The target is adenosylmethionine decarboxylase from a Desulfurococcaceae archaeon.

Target sequence: MGEDRVVGKHVFGELYGISDTQPDKLRELLLRAAEVANMHVVDSMVYDRGTVYGAVVLVEESHLAIHVFRGFSYALLDIYTCGDKSTPEEAYEYVVRELKPARYTRSYVDRSSA

Starting minibinder sequence: GPSPKEYVLEVEAEIILELADRLLKNGGSLEKAEFYIENLKRSAESYGVSPPDAKERFRRFIEEHQ

Computed backbone of the complex, before any changes:
Amino acid sequence: MGEDRVVGKHVFGELYGISDTQPDKLRELLLRAAEVANMHVVDSMVYDRGTVYGAVVLVEESHLAIHVFRGFSYALLDIYTCGDKSTPEEAYEYVVRELKPARYTRSYVDRSSA
Amino acid sequence: GPSPKEYVLEVEAEIILELADRLLKNGGSLEKAEFYIENLKRSAESYGVSPPDAKERFRRFIEEHQ
Repeated sequence: MGEDRVVGKHVFGELYGISDTQPDKLRELLLRAAEVANMHVVDSMVYDRGTVYGAVVLVEESHLAIHVFRGFSYALLDIYTCGDKSTPEEAYEYVVRELKPARYTRSYVDRSSA
Repeated sequence: GPSPKEYVLEVEAEIILELADRLLKNGGSLEKAEFYIENLKRSAESYGVSPPDAKERFRRFIEEHQ
């Protein structure tokens, strides 16, 4: 039966061949991606640990996060939503269009059947 | 040490716990904080890793806010 509650959709992957940027710009990017995906921002935070930096955005529906490996042209992007009206794939592709990676992967996991 | 994905997920867990603490201090519900923490756990499962410190921090967080 297909009406066990959607408990999460996770769209995630790797971005290759991106340029380094600033954590605050990553935060703004994820805020826009949340809007694209019909997700409602609650709060956000950036971080910089030297080798890795990034941003996390909490939305009503769960979260978005991006982690960039400084000097390696590589990022991990993940978007998780429990909202049935959210479009996390659109948010993912928005980030891809803005960061212009030379190559990227994208995986999708639906937790409603777990 | 941890793999790059394990390290990143550990950092993500730290940040989500900080945001959840901020939520509670601003009058948000414990249920909502638990929601974010559970979803972090599910995200870790997608990567095929356990966030080792997040479970203990999560336990401590719940005890402080019960």

All structures and effects on binding here are computed rather than measured, with each verdict resting on how a structure prediction model rates the interface.

## Trial 1: F35N and N39Y

The binder mutations F35N and N39Y underperform in silico against the parent sequence, the best design so far, and are discarded. Binder F35 lies against target E61, S62 and C82, contacts that asparagine gives up. Tyrosine at 39 reaches target C82 but loses the hydrogen bond to S62, so moving the aromatic ring one helical turn apparently does not replace it.

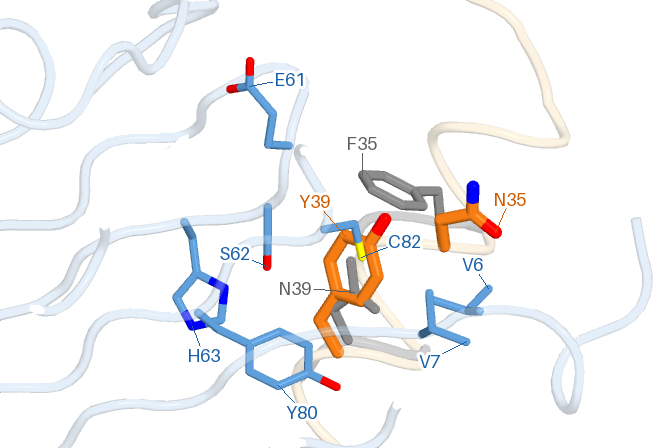
N39Y and F35N, with old side chains in gray, new ones in orange, and target residues including E61, S62, Y80 and C82 in blue. Throughout, dashed lines are the polar contacts of just the one model drawn; a bond that most other predictions lack is treated as absent in the text.

## Trial 2: K5Q and N39D

K5Q with N39D is inferior by the score. Glutamine gives up the salt bridge from binder K5 to target E14 and only grazes target L76. Aspartate at 39 hydrogen-bonds to target H63 as well as S62, but partly burying its charge may cost more than the extra bond returns.

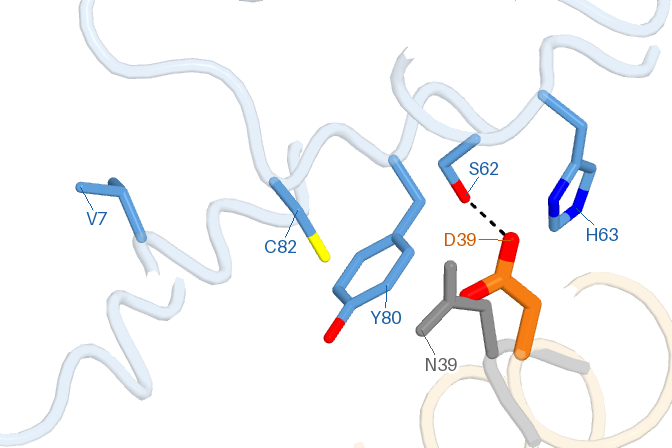
N39D beside target S62, H63 and Y80.

## Trial 3: Y36K and S43L

The variant carrying Y36K and S43L underperforms in silico. Lysine preserves the tyrosine's contact with target L58 and its hydrogen bond to the V59 backbone, but leaves S62. Leucine at 43 exchanges a hydrogen bond to target H63 for packing against H10, F12 and D78, a mostly polar setting that may suit it poorly.

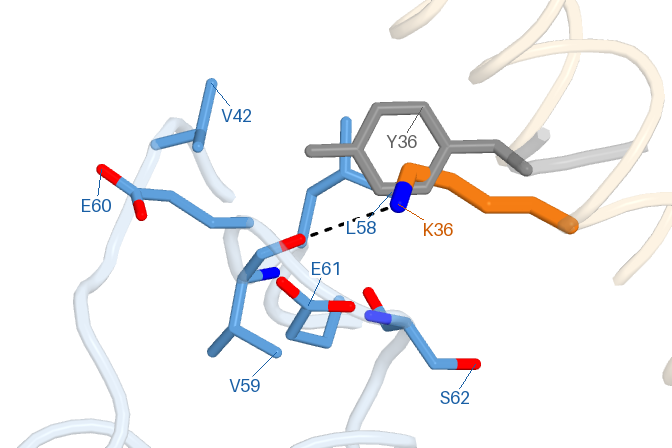
Y36K with target L58, V59 and S62.

## Trial 4: I16D and R22S

Together, I16D and R22S are far inferior by the score. In the parent sequence, I16 rests on target V56 and R22 forms a salt bridge with target D43. The variant cannot be placed reliably, so its contacts are unknown. Putting a carboxylate against valine and removing a charge pair are both plausible costs.

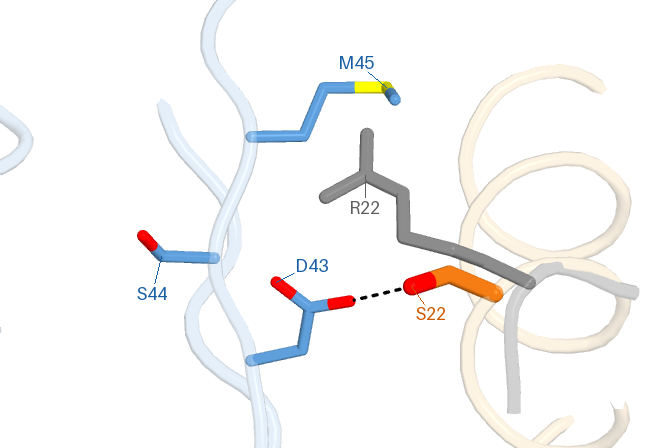
R22S and target D43, S44 and M45.

## Trial 5: V11M and I16L

With V11M and I16L, the binder underperforms in silico. Methionine keeps the valine's contact with target Y47 and extends to R49, while leucine only brushes target V56, suggesting that isoleucine's shape fits better there. The salt bridge from binder K5 to target E14 also disappears.

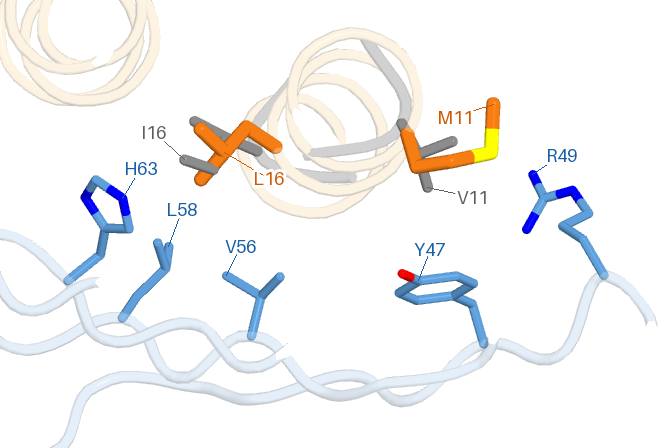
V11M and I16L with target Y47, R49, V56 and L58.

## Trial 6: L19Q and S46R

L19Q and S46R underperform in silico by a wide margin. Binder L19 spans target D43, S44, M45 and L58, whereas polar glutamine retains only L58. Arginine at 46 gains a salt bridge to target D78 and backbone hydrogen bonds to G13 and L77, but abandons the serine's bonds to target H10 and R111. The gains apparently cannot offset these losses and thinner packing along the binder's first helix.

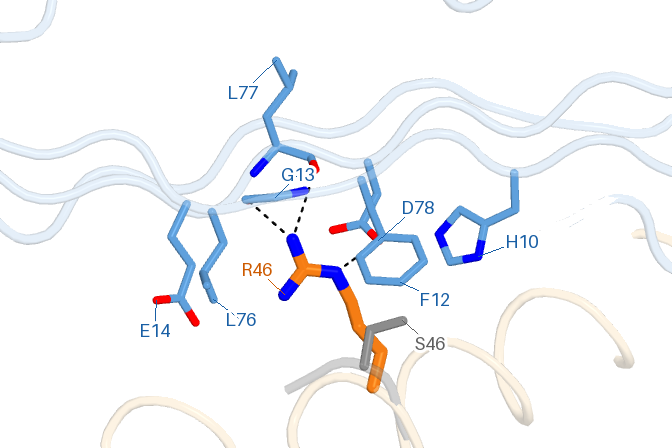
S46R near target H10, G13, L77 and D78, with the old binder laid onto the new pose.

## Trial 7: E18S and K32M

By the score, E18S with K32M is inferior to the parent sequence. Serine still touches target M45, as glutamate does. Methionine has no side-chain donor to replace the lysine's hydrogen bond to the target E60 backbone and finds no lasting partner, which may explain the decline.

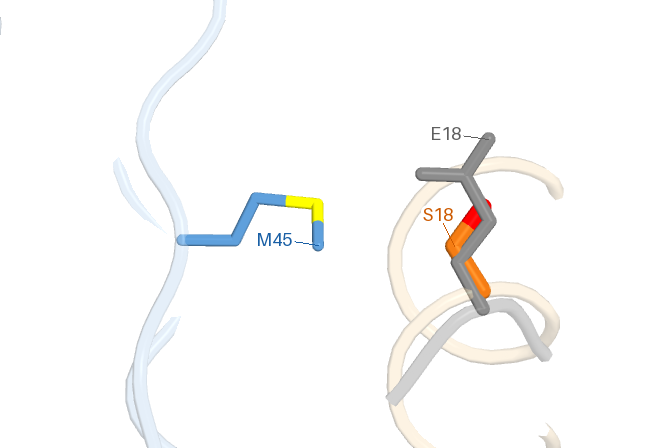
E18S next to target M45.

## Trial 8: E12L and L19T

The combination of E12L and L19T is far inferior by the score. Binder E12 hydrogen-bonds to target H63 and H67, which a leucine side chain cannot do. Threonine at 19 keeps target M45 and L58 but loses D43 and S44, and binder I15 loses packing too. Both polar and hydrophobic losses probably contribute.

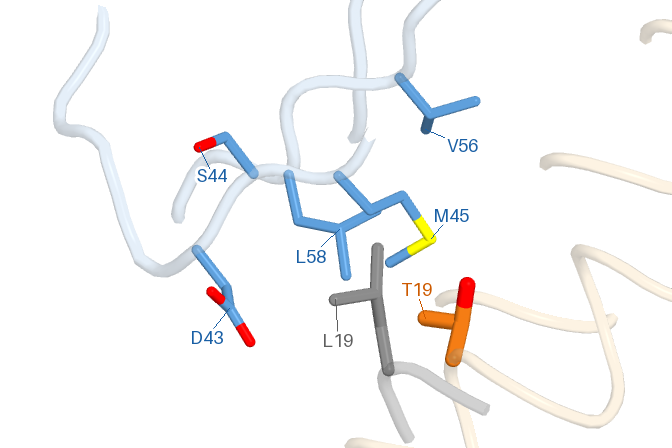
L19T with target D43, S44, M45 and L58.

## Trial 9: E12Y and Y36W

Introducing E12Y and Y36W makes the binder underperform sharply in silico. Tyrosine at 12 keeps a hydrogen bond to target H63 and trades the one to H67 for D78. Tryptophan retains the contacts of binder Y36, adding target V42 and a backbone bond to S62. These local contacts do not explain the result, though losses at binder R22, S46 and Y47 hint that the bulkier rings disturb the wider fit.

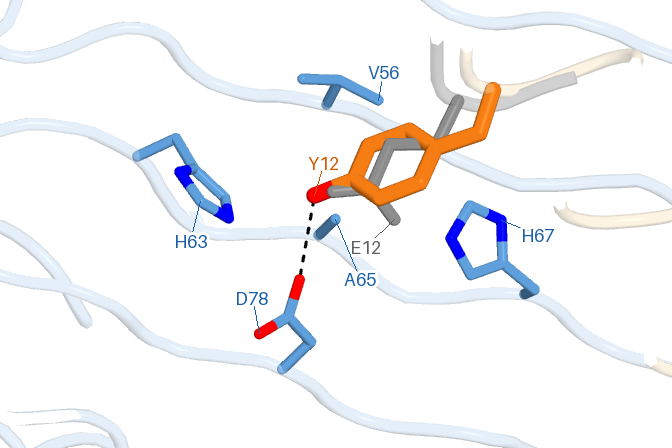
E12Y among target V56, H63, H67 and D78.

## Trial 10: F35L and S43G

F35L paired with S43G is inferior by the score. Leucine merely skims target E61, where phenylalanine covers E61, S62 and C82, so hydrophobicity alone may be insufficient. Glycine removes the serine's hydrogen bond to target H63 and could also loosen the binder's second helix.

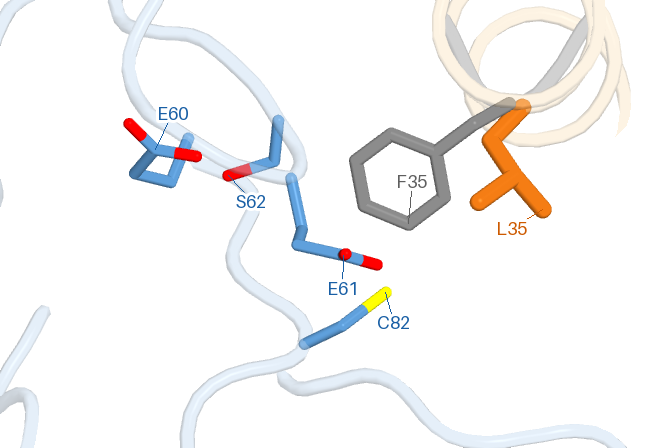
F35L beside target E61, S62 and C82.

## Trial 11: I16S and Y36L

In silico, I16S with Y36L underperforms heavily. Serine loses the isoleucine's hold on target V56. Leucine at 36 still meets target L58 but loses S62 and the hydrogen bond to the V59 backbone. Shrinking both side chains probably leaves this part of the interface underfilled.

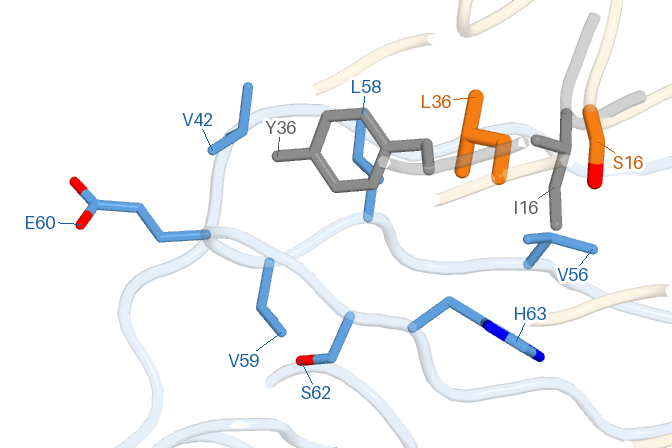
Y36L and I16S with target V56, L58, V59 and S62.

## Trial 12: Y7F and N39Q

Y7F and N39Q are about level with the parent sequence by the score and are not kept. Phenylalanine sits on target V52 as tyrosine does, suggesting that the hydroxyl is dispensable. Glutamine loses the asparagine's hydrogen bond to target S62 and touches that region only lightly, so this bond also seems inessential when a neutral amide remains.

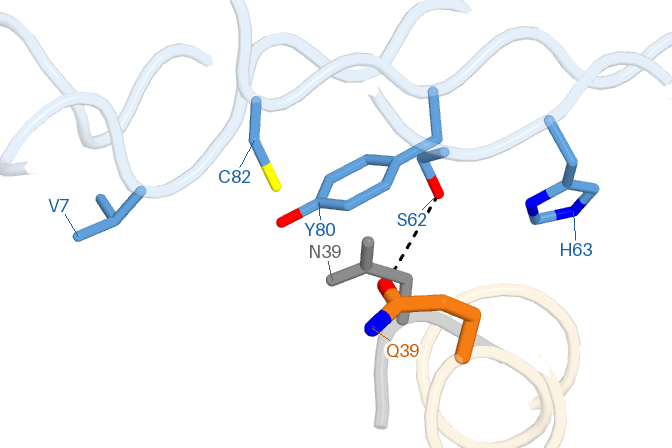
N39Q near target S62, H63 and Y80.

## Trial 13: K32R and S46D

The variant carrying K32R and S46D outperforms the starting design in silico and becomes the parent sequence. Arginine keeps the lysine's backbone hydrogen bond to target E60 and adds packing there. Aspartate keeps the serine's contacts with target H10 and F12, reaches V109, and turns a hydrogen bond to R111 into a salt bridge. This charge pairing is a plausible source of the gain, although neither mutation is tested alone.

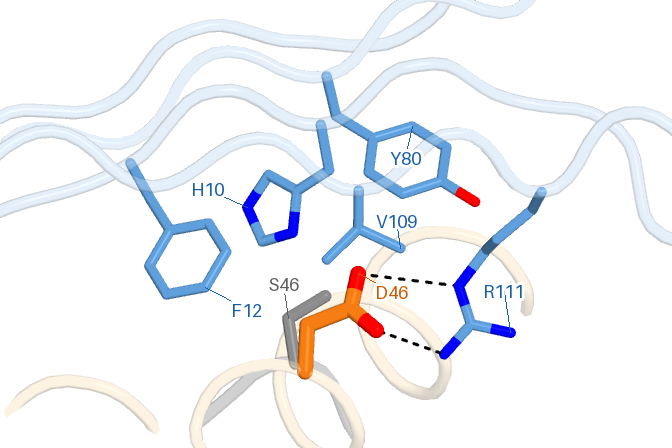
S46D with target H10, F12, V109 and R111.

## Trial 14: P4G and E12D

Against the new parent sequence, P4G with E12D is inferior by the score. Glycine loses most of the proline's contact with target F69. Aspartate stays close to the like charge of target D78 and bonds to H67, but no longer to H63, probably because it is one carbon shorter than glutamate.

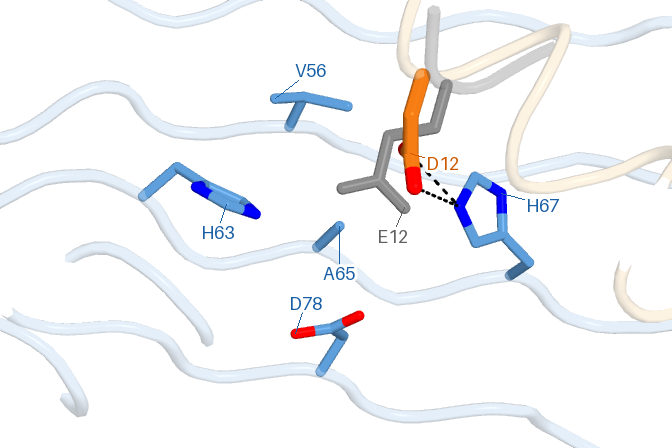
E12D near target H63, H67 and D78.

## Trial 15: P4N and F35I

P4N and F35I together underperform greatly in silico. Asparagine maintains the proline's contact with target F69, but isoleucine only grazes target E61 and leaves S62 and C82. The missing ring again looks costly, and isoleucine's branching near the backbone may be a further burden in a helix.

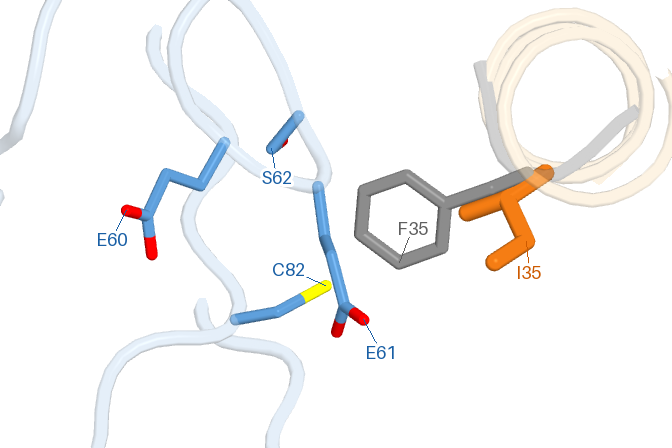
F35I with target E61, S62 and C82.

## Trial 16: I15V and H65N

The score rates I15V with H65N as inferior. Valine meets target M45, Y47 and V56 just as isoleucine does, and binder position 65, in the third helix, has no persistent target contact before or after. The contacts do not account for the decline.

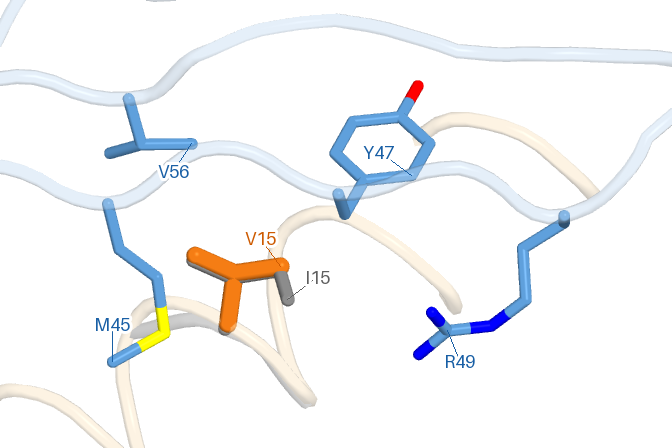
I15V beside target M45, Y47 and V56.

## Trial 17: N39G and S43W

N39G combined with S43W is far inferior by the score. Glycine gives up the asparagine's contacts with target S62 and Y80 and may destabilize the helix. Binder S43 touches the target only lightly in this parent sequence, whereas tryptophan presses on target H10 and hydrogen-bonds to D78. The site may nevertheless be too tight for so large a ring.

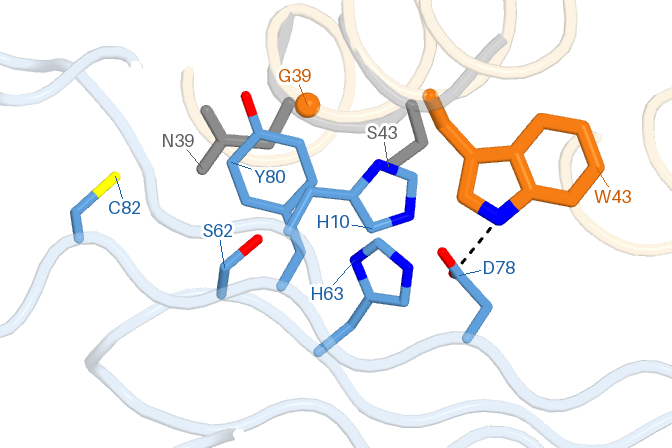
S43W and N39G with target H10, S62, D78 and Y80.

## Trial 18: Y36H and N39D

With Y36H and N39D, the binder underperforms severely in silico. Histidine keeps the tyrosine's packing against target L58 and S62 but not its hydrogen bond to the V59 backbone. Aspartate still bonds to target S62 yet loses Y80, and its charge may be unwelcome near the target's acidic E60 and E61.

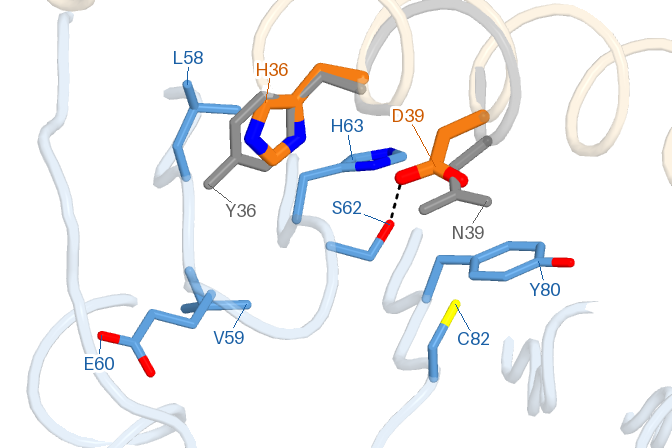
Y36H and N39D with target L58, V59, S62 and Y80.

## Trial 19: I15V and L40E

I15V with L40E is superior by the score, and both mutations are kept. Valine preserves the contacts with target M45, Y47 and V56, while glutamate, like leucine, only brushes target H63, so the contacts leave the gain unexplained. Since I15V underperforms alongside H65N on the same parent sequence, the accompanying mutation evidently matters, but valine's own effect remains unknown.

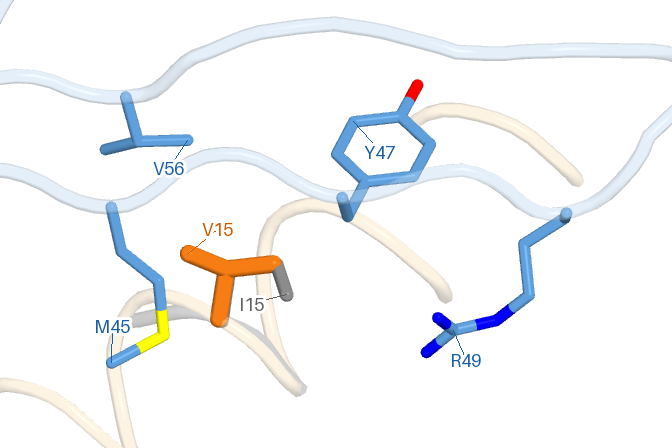
I15V with target M45, Y47, R49 and V56.

## The resulting design

The best design overall carries I15V, K32R, L40E and S46D. It is far superior to the start by the score, and its interface is predicted with confidence.

Final sequence: GPSPKEYVLEVEAEVILELADRLLKNGGSLERAEFYIENEKRSAEDYGVSPPDAKERFRRFIEEHQ

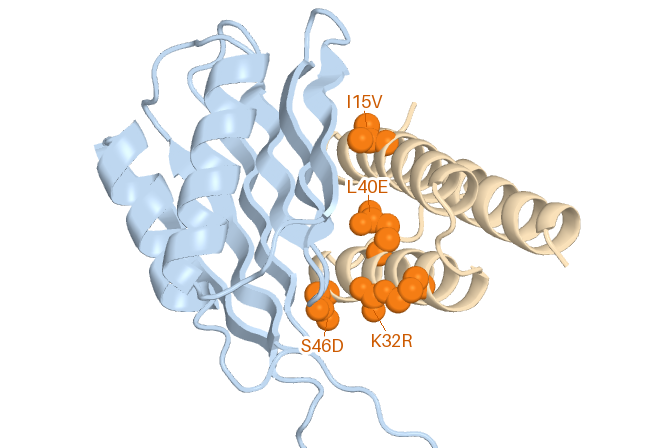
The final complex, with the target in pale blue, the binder in pale orange, and side chains that differ from the start as orange spheres.

## What the predictions favor

Because the mutations come in pairs, preferences at single positions are inferences. Along the binder's first helix, the predictions favor hydrophobic side chains against the target's strands: I16 on target V56, and L19 across target M45 and L58, with valine accommodated at 15. They also favor binder E12, long enough to bridge target H63 and H67, and positive charges at 5 and 22 opposite target E14 and D43.

On the second helix, they favor binder F35 against the target's E61–S62 loop, and binder Y36, which combines packing with a hydrogen bond to the target V59 backbone. A neutral amide suits position 39 and a small serine suits 43. Arginine at 32 and aspartate at 46 complement target E60 and R111, while glutamate at 40 accompanies a gain without a clear contact.

The changes to avoid are polar replacements at binder 16 and 19, loss of the ring at 35, substitutes for glutamate at 12 or tyrosine at 36, bulk at 43, arginine at 46, and glycine along the contact face. Extra contacts alone do not ensure better predicted binding, particularly when existing ones are lost in exchange.